An arginine juts from a helix of the target, a YcfA family protein from Cyanophyceae, at one edge of a site made of helical leucines and lysines and neighbouring glycine-containing loops. The binder is a nanobody, numbered sequentially along its chain. Every structure here is computed, and every verdict on binding comes from a prediction, not a measurement.

Target sequence: MPKKIRELKLMLLKAGFELIPKRGKGSHAIYQYPGTTIRVNLPGKDGSDAKPYSEKQVKQAIQRAKNES

Starting nanobody, the first parent sequence: EVQLLESGGGEVQPGGSLRLSCAASGFTSSGYILSWYRQAPGKQREWVSTIFSDGVIYYAESVKGRFTISRDNAKNTLYLQMSSLRAEDTAVYYCAKMYYADDEDDEVEYGMYWGQGTLVTVKP

The two are predicted to dock like this:
Amino acid sequence: MPKKIRELKLMLLKAGFELIPKRGKGSHAIYQYPGTTIRVNLPGKDGSDAKPYSEKQVKQAIQRAKNES
Amino acid sequence: EVQLLESGGGEVQPGGSLRLSCAASGFTSSGYILSWYRQAPGKQREWVSTIFSDGVIYYAESVKGRFTISRDNAKNTLYLQMSSLRAEDTAVYYCAKMYYADDEDDEVEYGMYWGQGTLVTVKP
């Protein structure tokens, strides 16, 4: 079963990522691990199914954050 | 301006209860996430609980069954009801608001905002 977008957002929040302050379209929502250059773009509605690409990017970003912390 | 203000911290005996409040202005975005975090002295900040704008709730395993997150949208206030408190719950508790567009084409402000924290001390 694919994850929901809200589950990916939770994964980022639990790992310590923060949403970058910005004004713009929702497709530009970017999360960053503080003190690093590690960023993830995660658009989409909370209740929507996440695409496999998005899940992969989130997991990879979290692993990178672990390696650089 | 988005501002978050925690209150309700204090000293409590083991097994006691406290209710934390977070006054959070700026509930104007179509999508948002409200969270509690905590940071014990000398440790990294740790996620505690999250409530999504549609009401879906998640808890850290260490607090399930003891803590309850809730919100009052009319008052723009987030709550954390803590029960069965233990010494390991001693920390500064922070609320956080993350807001964003729930429609990819909407032009909105994005952000994650943090409160100043409120200290909870559970006596040994």

Q: In the binder's CDR3, Asp106 makes a backbone hydrogen bond with target Gly26, Tyr110 lies across target Leu19 and the following loop, and Gly111 grazes target Pro21. What follows from Asp106 to Met, Tyr110 to Thr and Gly111 to Ile?

A: Predicted affinity is about level, and the parent sequence stays. Thr110 gives up most of the ring's contacts but keeps its backbone bond to target Lys22, as Met106 does to Gly26. Backbone pairing may matter more here than side chains.

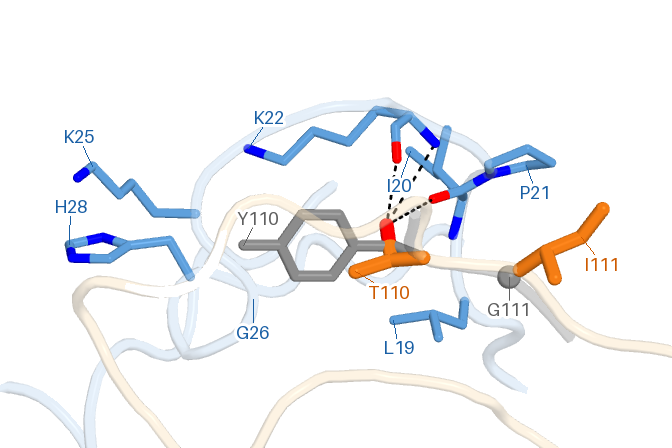
Tyr110 to Thr and Gly111 to Ile near target Leu19 and Lys22, with old side chains gray, new ones orange and target residues blue. Only one of the repeated predictions is pictured each time, with dashes for its possible hydrogen bonds; some don't hold up in repeat predictions, and the text doesn't count them.

Q: Binder Glu104 hydrogen-bonds to the backbone of target Gly26, Ser27 and Gly44. How does Glu104 to Tyr fare?

A: It comes out behind in the prediction. Tyr104 holds only target Gly26, and binder Asp102 loses its bond to target Asp46. Glutamate probably bridges the two target loops in a way the ring cannot.

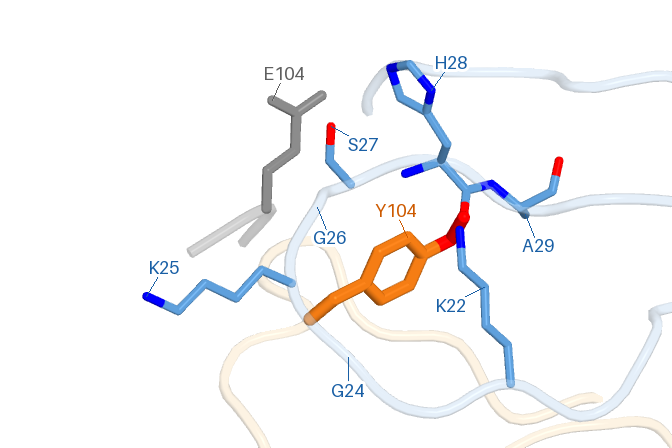
Glu104 to Tyr near target Gly26 and Ser27, with the old binder laid onto the new pose.

Q: Binder Asp102 touches target Lys45 and bonds to the Asp46 backbone, while binder Asp106 pairs with target Gly26. What about Asp102 to His with Asp106 to Gln?

A: Predicted affinity falls. Both new residues merely brush the target, and both bonds disappear. Since position 106 accepted methionine earlier, losing the carboxylate at 102 is the likelier cause, though it is not isolated.

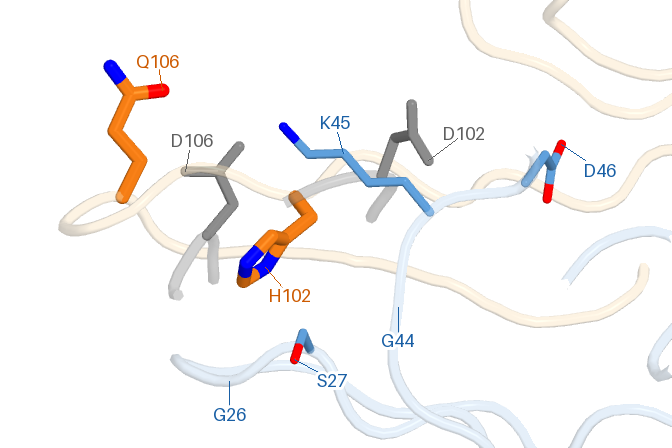
Asp102 to His and Asp106 to Gln beside target Gly26, Lys45 and Asp46.

Q: Ser53 in CDR2 has no steady target contact, whereas Tyr110 covers the target's Lys22 loop. What do Ser53 to Arg and Tyr110 to Asp do?

A: The prediction hardly moves, so the parent sequence is retained. Arg53 finds no partner, and Asp110 keeps the backbone bond to target Lys22, again suggesting that the ring is dispensable.

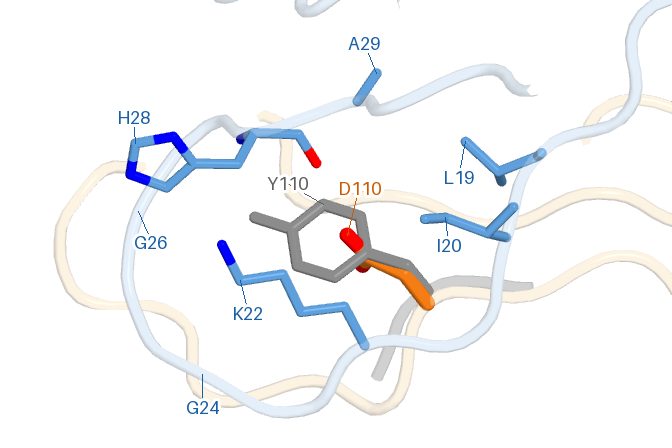
Tyr110 to Asp near target Leu19, Lys22 and Gly24.

Q: Binder Phe52 in CDR2 rests against target Arg6 and Asp46, and Met98 in CDR3 against target Leu13, Leu19 and Tyr31. What is the effect of Phe52 to Trp with Met98 to Phe?

A: The predicted effect is negative, and no reliable binding arrangement emerges. Either larger side chain might crowd the helix, but there are no contacts to confirm this.

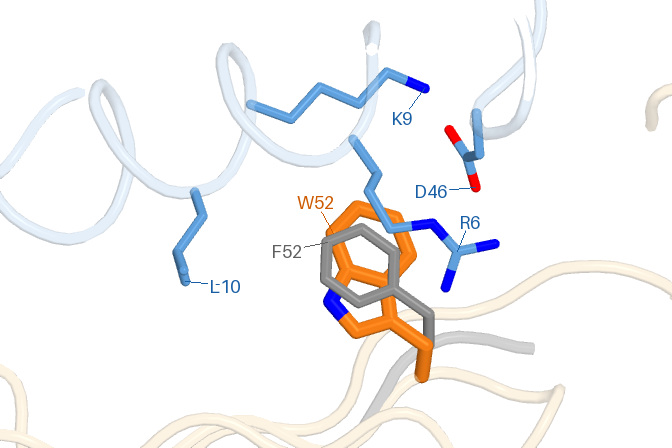
Phe52 to Trp near target Arg6, Leu10 and Asp46.

Q: Val56 in CDR2 leans on target Arg6. How does Val56 to Glu compare?

A: It is predicted to impair binding, and the nanobody's placement becomes uncertain. A nearby arginine does not guarantee a useful salt bridge; this position may prefer nonpolar contact with the arginine's carbon chain.

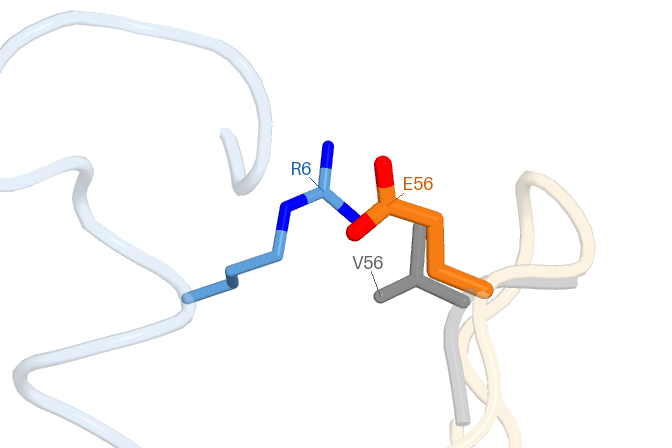
Val56 to Glu beside target Arg6.

Q: In CDR3, Asp103 skims target Gly26 and Lys45, and Met112 lies against target Leu13 and Glu18. What comes of Asp103 to Asn and Met112 to Ile?

A: Predicted affinity drops, with no dependable model of the complex. Branched isoleucine may lack methionine's reach, although the lost charge at 103 could also matter on this basic target.

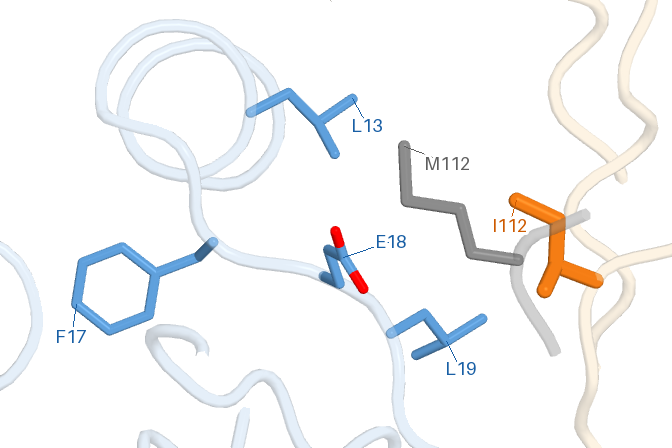
Met112 to Ile near target Leu13, Glu18 and Leu19.

Q: Tyr58 in CDR2 contacts target Arg6 and Leu10, while binder Glu104 and Asp106 pair with target Gly26. How do Tyr58 to Trp, Glu104 to Tyr and Asp106 to Tyr perform?

A: The variant comes out far behind in the prediction and cannot be placed with confidence. Tyr104 was already unfavorable alone; further bulk and another lost acid may compound that.

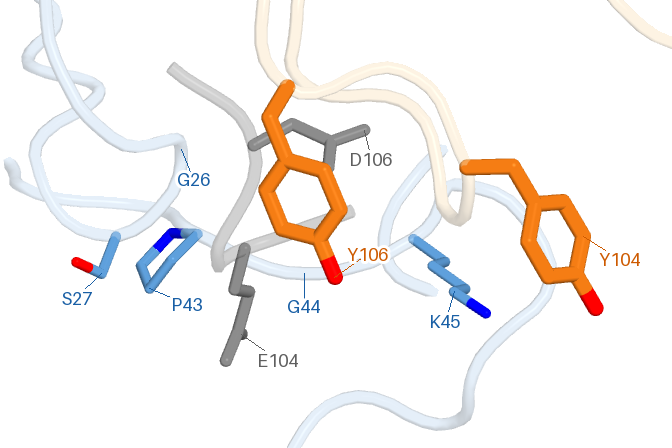
Glu104 to Tyr and Asp106 to Tyr, laid onto the earlier design's pose near target Gly26, Ser27 and Gly44.

Q: Binder Phe52 touches target Arg6, binder Asp54 forms a salt bridge with it, and Tyr110 covers the target's Lys22 loop. What results from Phe52 to Thr, Asp54 to Tyr and Tyr110 to Met?

A: Together they are predicted to impair binding, and the geometry is unresolved. Given the tolerance at 110, the CDR2 substitutions are the likelier cause.

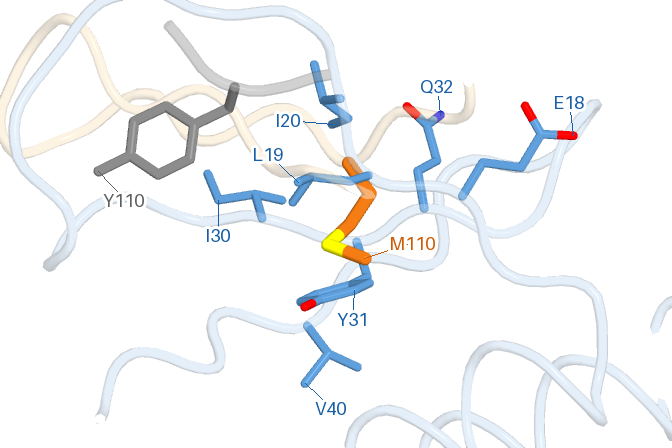
Tyr110 to Met, laid onto the earlier design's pose, with target Leu19, Ile20 and Tyr31.

Q: Binder Tyr58 sits on target Arg6 and Leu10, and Ala101 in CDR3 just reaches target Gly26. What happens with Tyr58 to Ile and Ala101 to Thr?

A: Predicted affinity falls sharply. Without a trustworthy structure, losing a flat ring against the helix cannot be separated from disturbing CDR3.

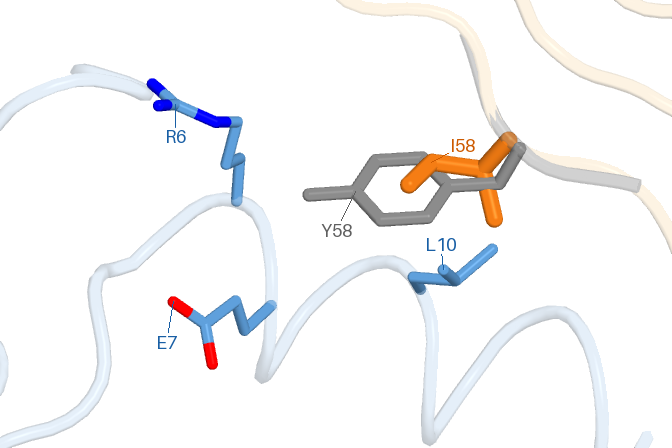
Tyr58 to Ile near target Arg6, Glu7 and Leu10.

Q: Binder Asp54 pairs with target Arg6, Asp102 with the target's Asp46 backbone, and Tyr110 with its Lys22 loop. Where do Asp54 to Met, Asp102 to Glu and Tyr110 to Ser lead?

A: This variant comes out ahead in the prediction and becomes the parent sequence. Met54 trades the salt bridge for packing against target Arg6 and Asp46. The longer Glu102 keeps its hydrogen bond and also reaches target Gly44, while Ser110 adds a bond to the target's Lys22 backbone. Any of these could contribute.

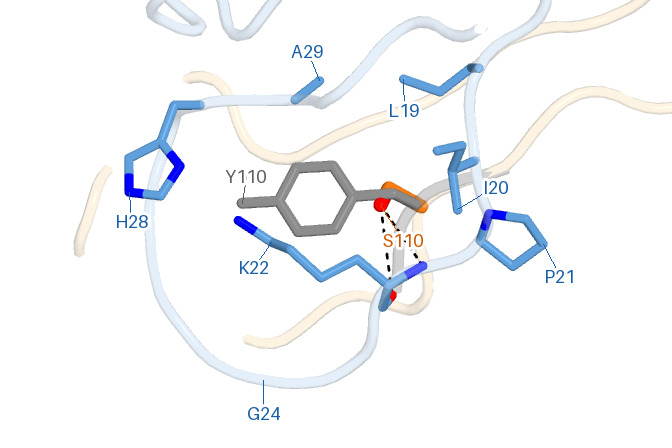
Tyr110 to Ser near target Leu19, Pro21 and Lys22.

Q: Binder Phe52 meets target Arg6 and Asp46, while Tyr100 in CDR3 touches target Lys9 and Leu19 and hydrogen-bonds to Asp46. What about Phe52 to Trp with Tyr100 to Glu?

A: The predicted effect is strongly negative. Trp52 bonds to target Asp46 and Glu100 forms a salt bridge with target Lys9, yet binder Ile33 and Thr50 lose their hold on the helix. That loss, and repulsion between Glu100 and target Asp46, probably outweigh the new bonds.

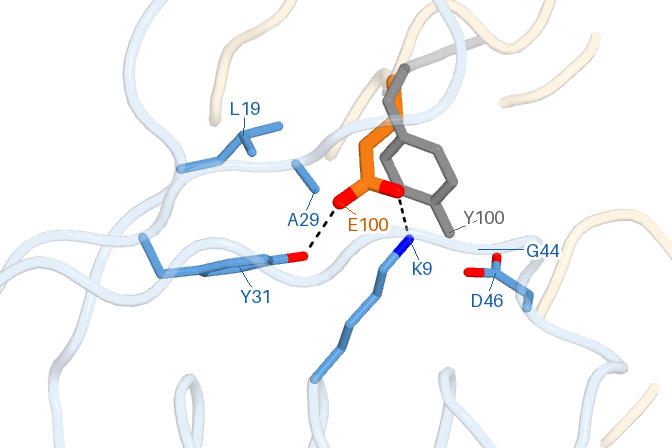
Tyr100 to Glu among target Lys9, Tyr31 and Asp46.

Q: Binder Phe52 lies against target Arg6 and Asp46, and Asp106 now only brushes the target's Gly26 loop. How do Phe52 to Glu and Asp106 to Gln fare?

A: Predicted affinity falls steeply, leaving no credible pose. An acid replacing a ring beside target Asp46 is a plausible cause, though Gln106 also appeared in an earlier unfavorable variant.

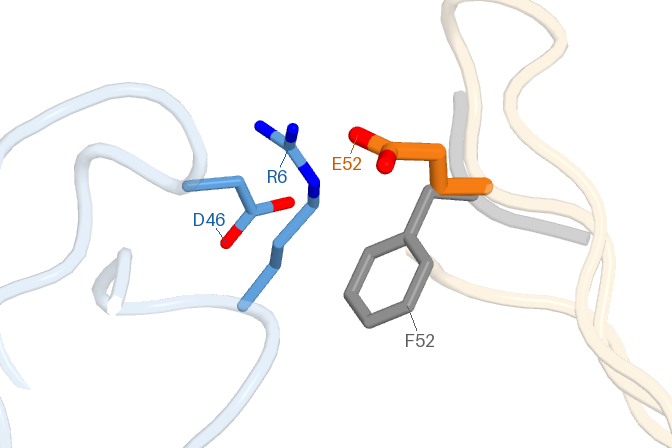
Phe52 to Glu, laid onto the earlier design's pose beside target Arg6 and Asp46.

Q: Binder Val56 contacts target Arg6, and Tyr99 in CDR3 grazes target Leu19. What do Val56 to Pro and Tyr99 to Val bring?

A: They are predicted to improve binding, and both enter the parent sequence. Their own contacts are unchanged, but binder Glu104 gains hydrogen bonds to target Ser27 while Tyr58 loses one to target Arg6. The benefit may be indirect, perhaps through proline stiffening CDR2 or valine adjusting CDR3.

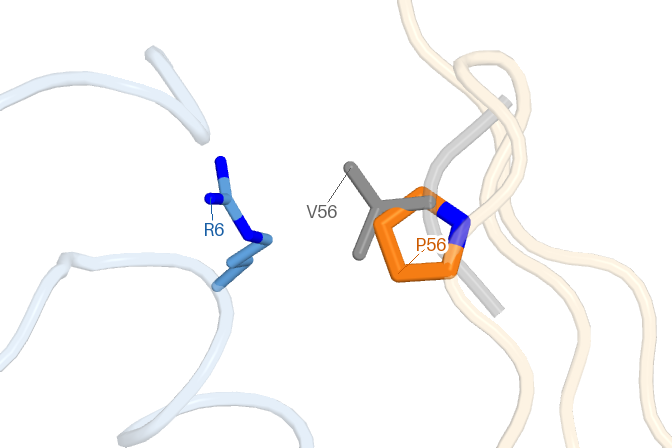
Val56 to Pro beside target Arg6.

Q: Thr50 and Tyr58 in CDR2 both touch target Leu10. What follows from Thr50 to Trp and Tyr58 to Phe?

A: The pair lands far behind in the prediction. Trp50 spreads over target Leu10, Leu13 and Lys14, and Phe58 still meets Leu10, but binder Ile33 and framework Trp47 lose helix contacts. The large ring may wedge the surfaces apart, though the missing hydroxyl at 58 is not tested separately.

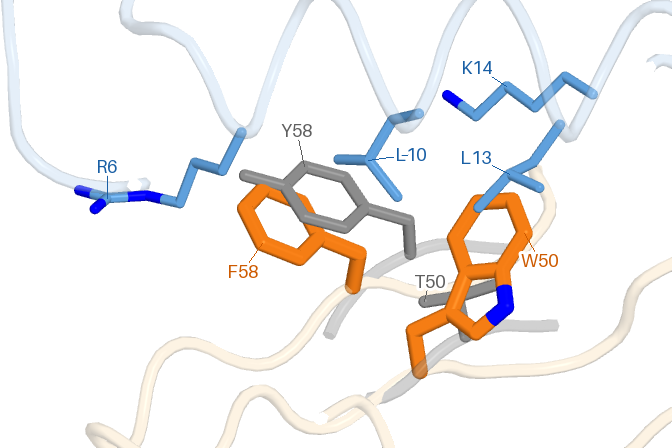
Thr50 to Trp and Tyr58 to Phe against target Leu10, Leu13 and Lys14.

Q: Binder Tyr100 touches target Lys9, Gly44 and Asp46, Asp103 skims target Ser27 and Lys45, and Ser110 bonds to target Lys22. How do Tyr100 to Ala, Asp103 to Leu and Ser110 to Arg compare?

A: Predicted affinity declines. Ala100 scarcely reaches target Asp46, Leu103 has no steady partner, and Arg110 keeps the backbone pairing. Binder Ile33 and Thr50 again lose the helix, suggesting that the tyrosine helps seat this region.

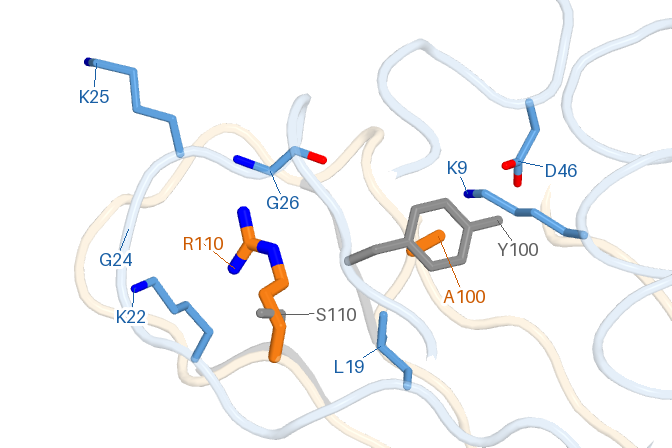
Ser110 to Arg and Tyr100 to Ala with target Lys9, Lys22 and Asp46.

Q: Ile33 in CDR1 nestles against target Lys9 and Leu13. What does Ile33 to Asp do?

A: It is predicted to impair binding severely. Asp33 loses both contacts and sits near the like-charged target Asp46, which no longer bonds to binder Tyr100. Despite the nearby lysine, this spot appears to need a hydrophobic side chain.

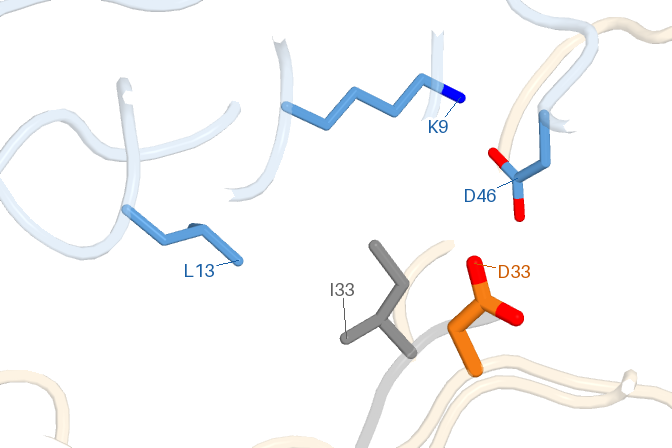
Ile33 to Asp near target Lys9, Leu13 and Asp46.

Q: Binder Met98 fits against target Leu13, Leu19 and Tyr31. What is the effect of Met98 to Thr?

A: Predicted affinity rises, and the substitution is kept. Thr98 touches only target Leu19, but in the binder's framework Tyr37 now bonds to the target's Leu13 backbone and Arg45 forms a salt bridge with target Glu18. Binder Phe52 also reaches target Leu10. A smaller side chain probably lets its neighbours settle closer.

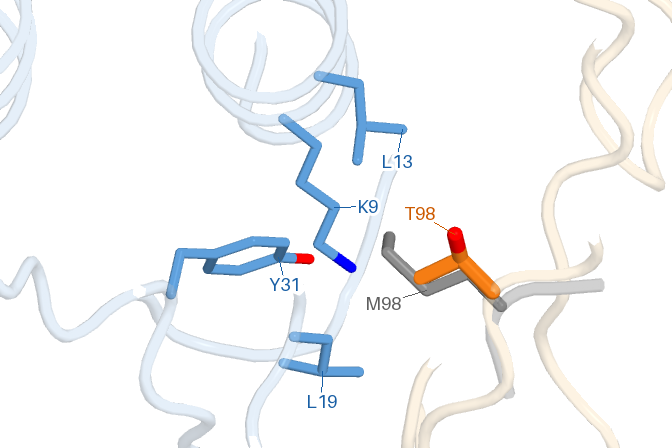
Met98 to Thr near target Leu13, Leu19 and Tyr31.

This variant is the best overall: EVQLLESGGGEVQPGGSLRLSCAASGFTSSGYILSWYRQAPGKQREWVSTIFSMGPIYYAESVKGRFTISRDNAKNTLYLQMSSLRAEDTAVYYCAKTVYAEDEDDEVESGMYWGQGTLVTVKP

It carries Met54, Pro56, Thr98, Val99, Glu102 and Ser110, and comes out far ahead of the start in the prediction, with a moderately confident interface.

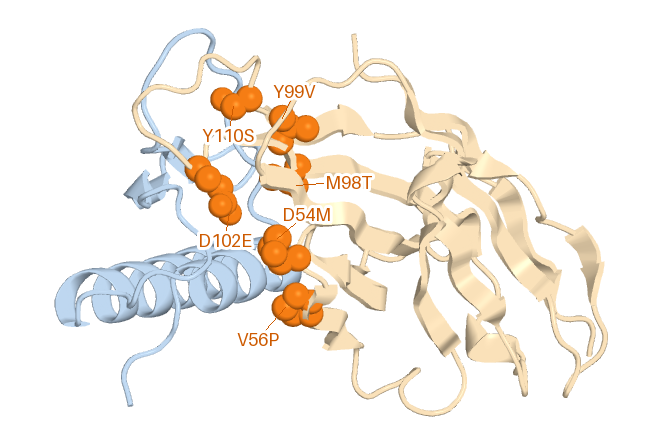
The final complex, with the target pale blue, the binder pale orange and side chains that differ from the start as orange spheres.

The predictions favor a snug, largely nonpolar surface against target Arg6, Lys9, Leu10 and Leu13. On the binder, that means hydrophobic Ile33, compact residues at 50, 56 and 98, and the rings of Trp47, Phe52, Tyr58 and Tyr100, although Trp47 was never varied and the other rings changed only alongside further substitutions. Framework Tyr37 and Arg45 add polar anchors.

Along the target's loops, the predictions favor binder glutamates at 102 and 104 for hydrogen bonding, Glu109 opposite target Arg23, and backbone pairing with target Lys22 at position 110, where serine suffices. They disfavor acids at binder positions 33 and 56, and probably at 52 and 100, despite the target's positive charge. They also argue against tyrosine at 104 and tryptophan at 50 or 52, where added contacts can come at the expense of neighbouring ones.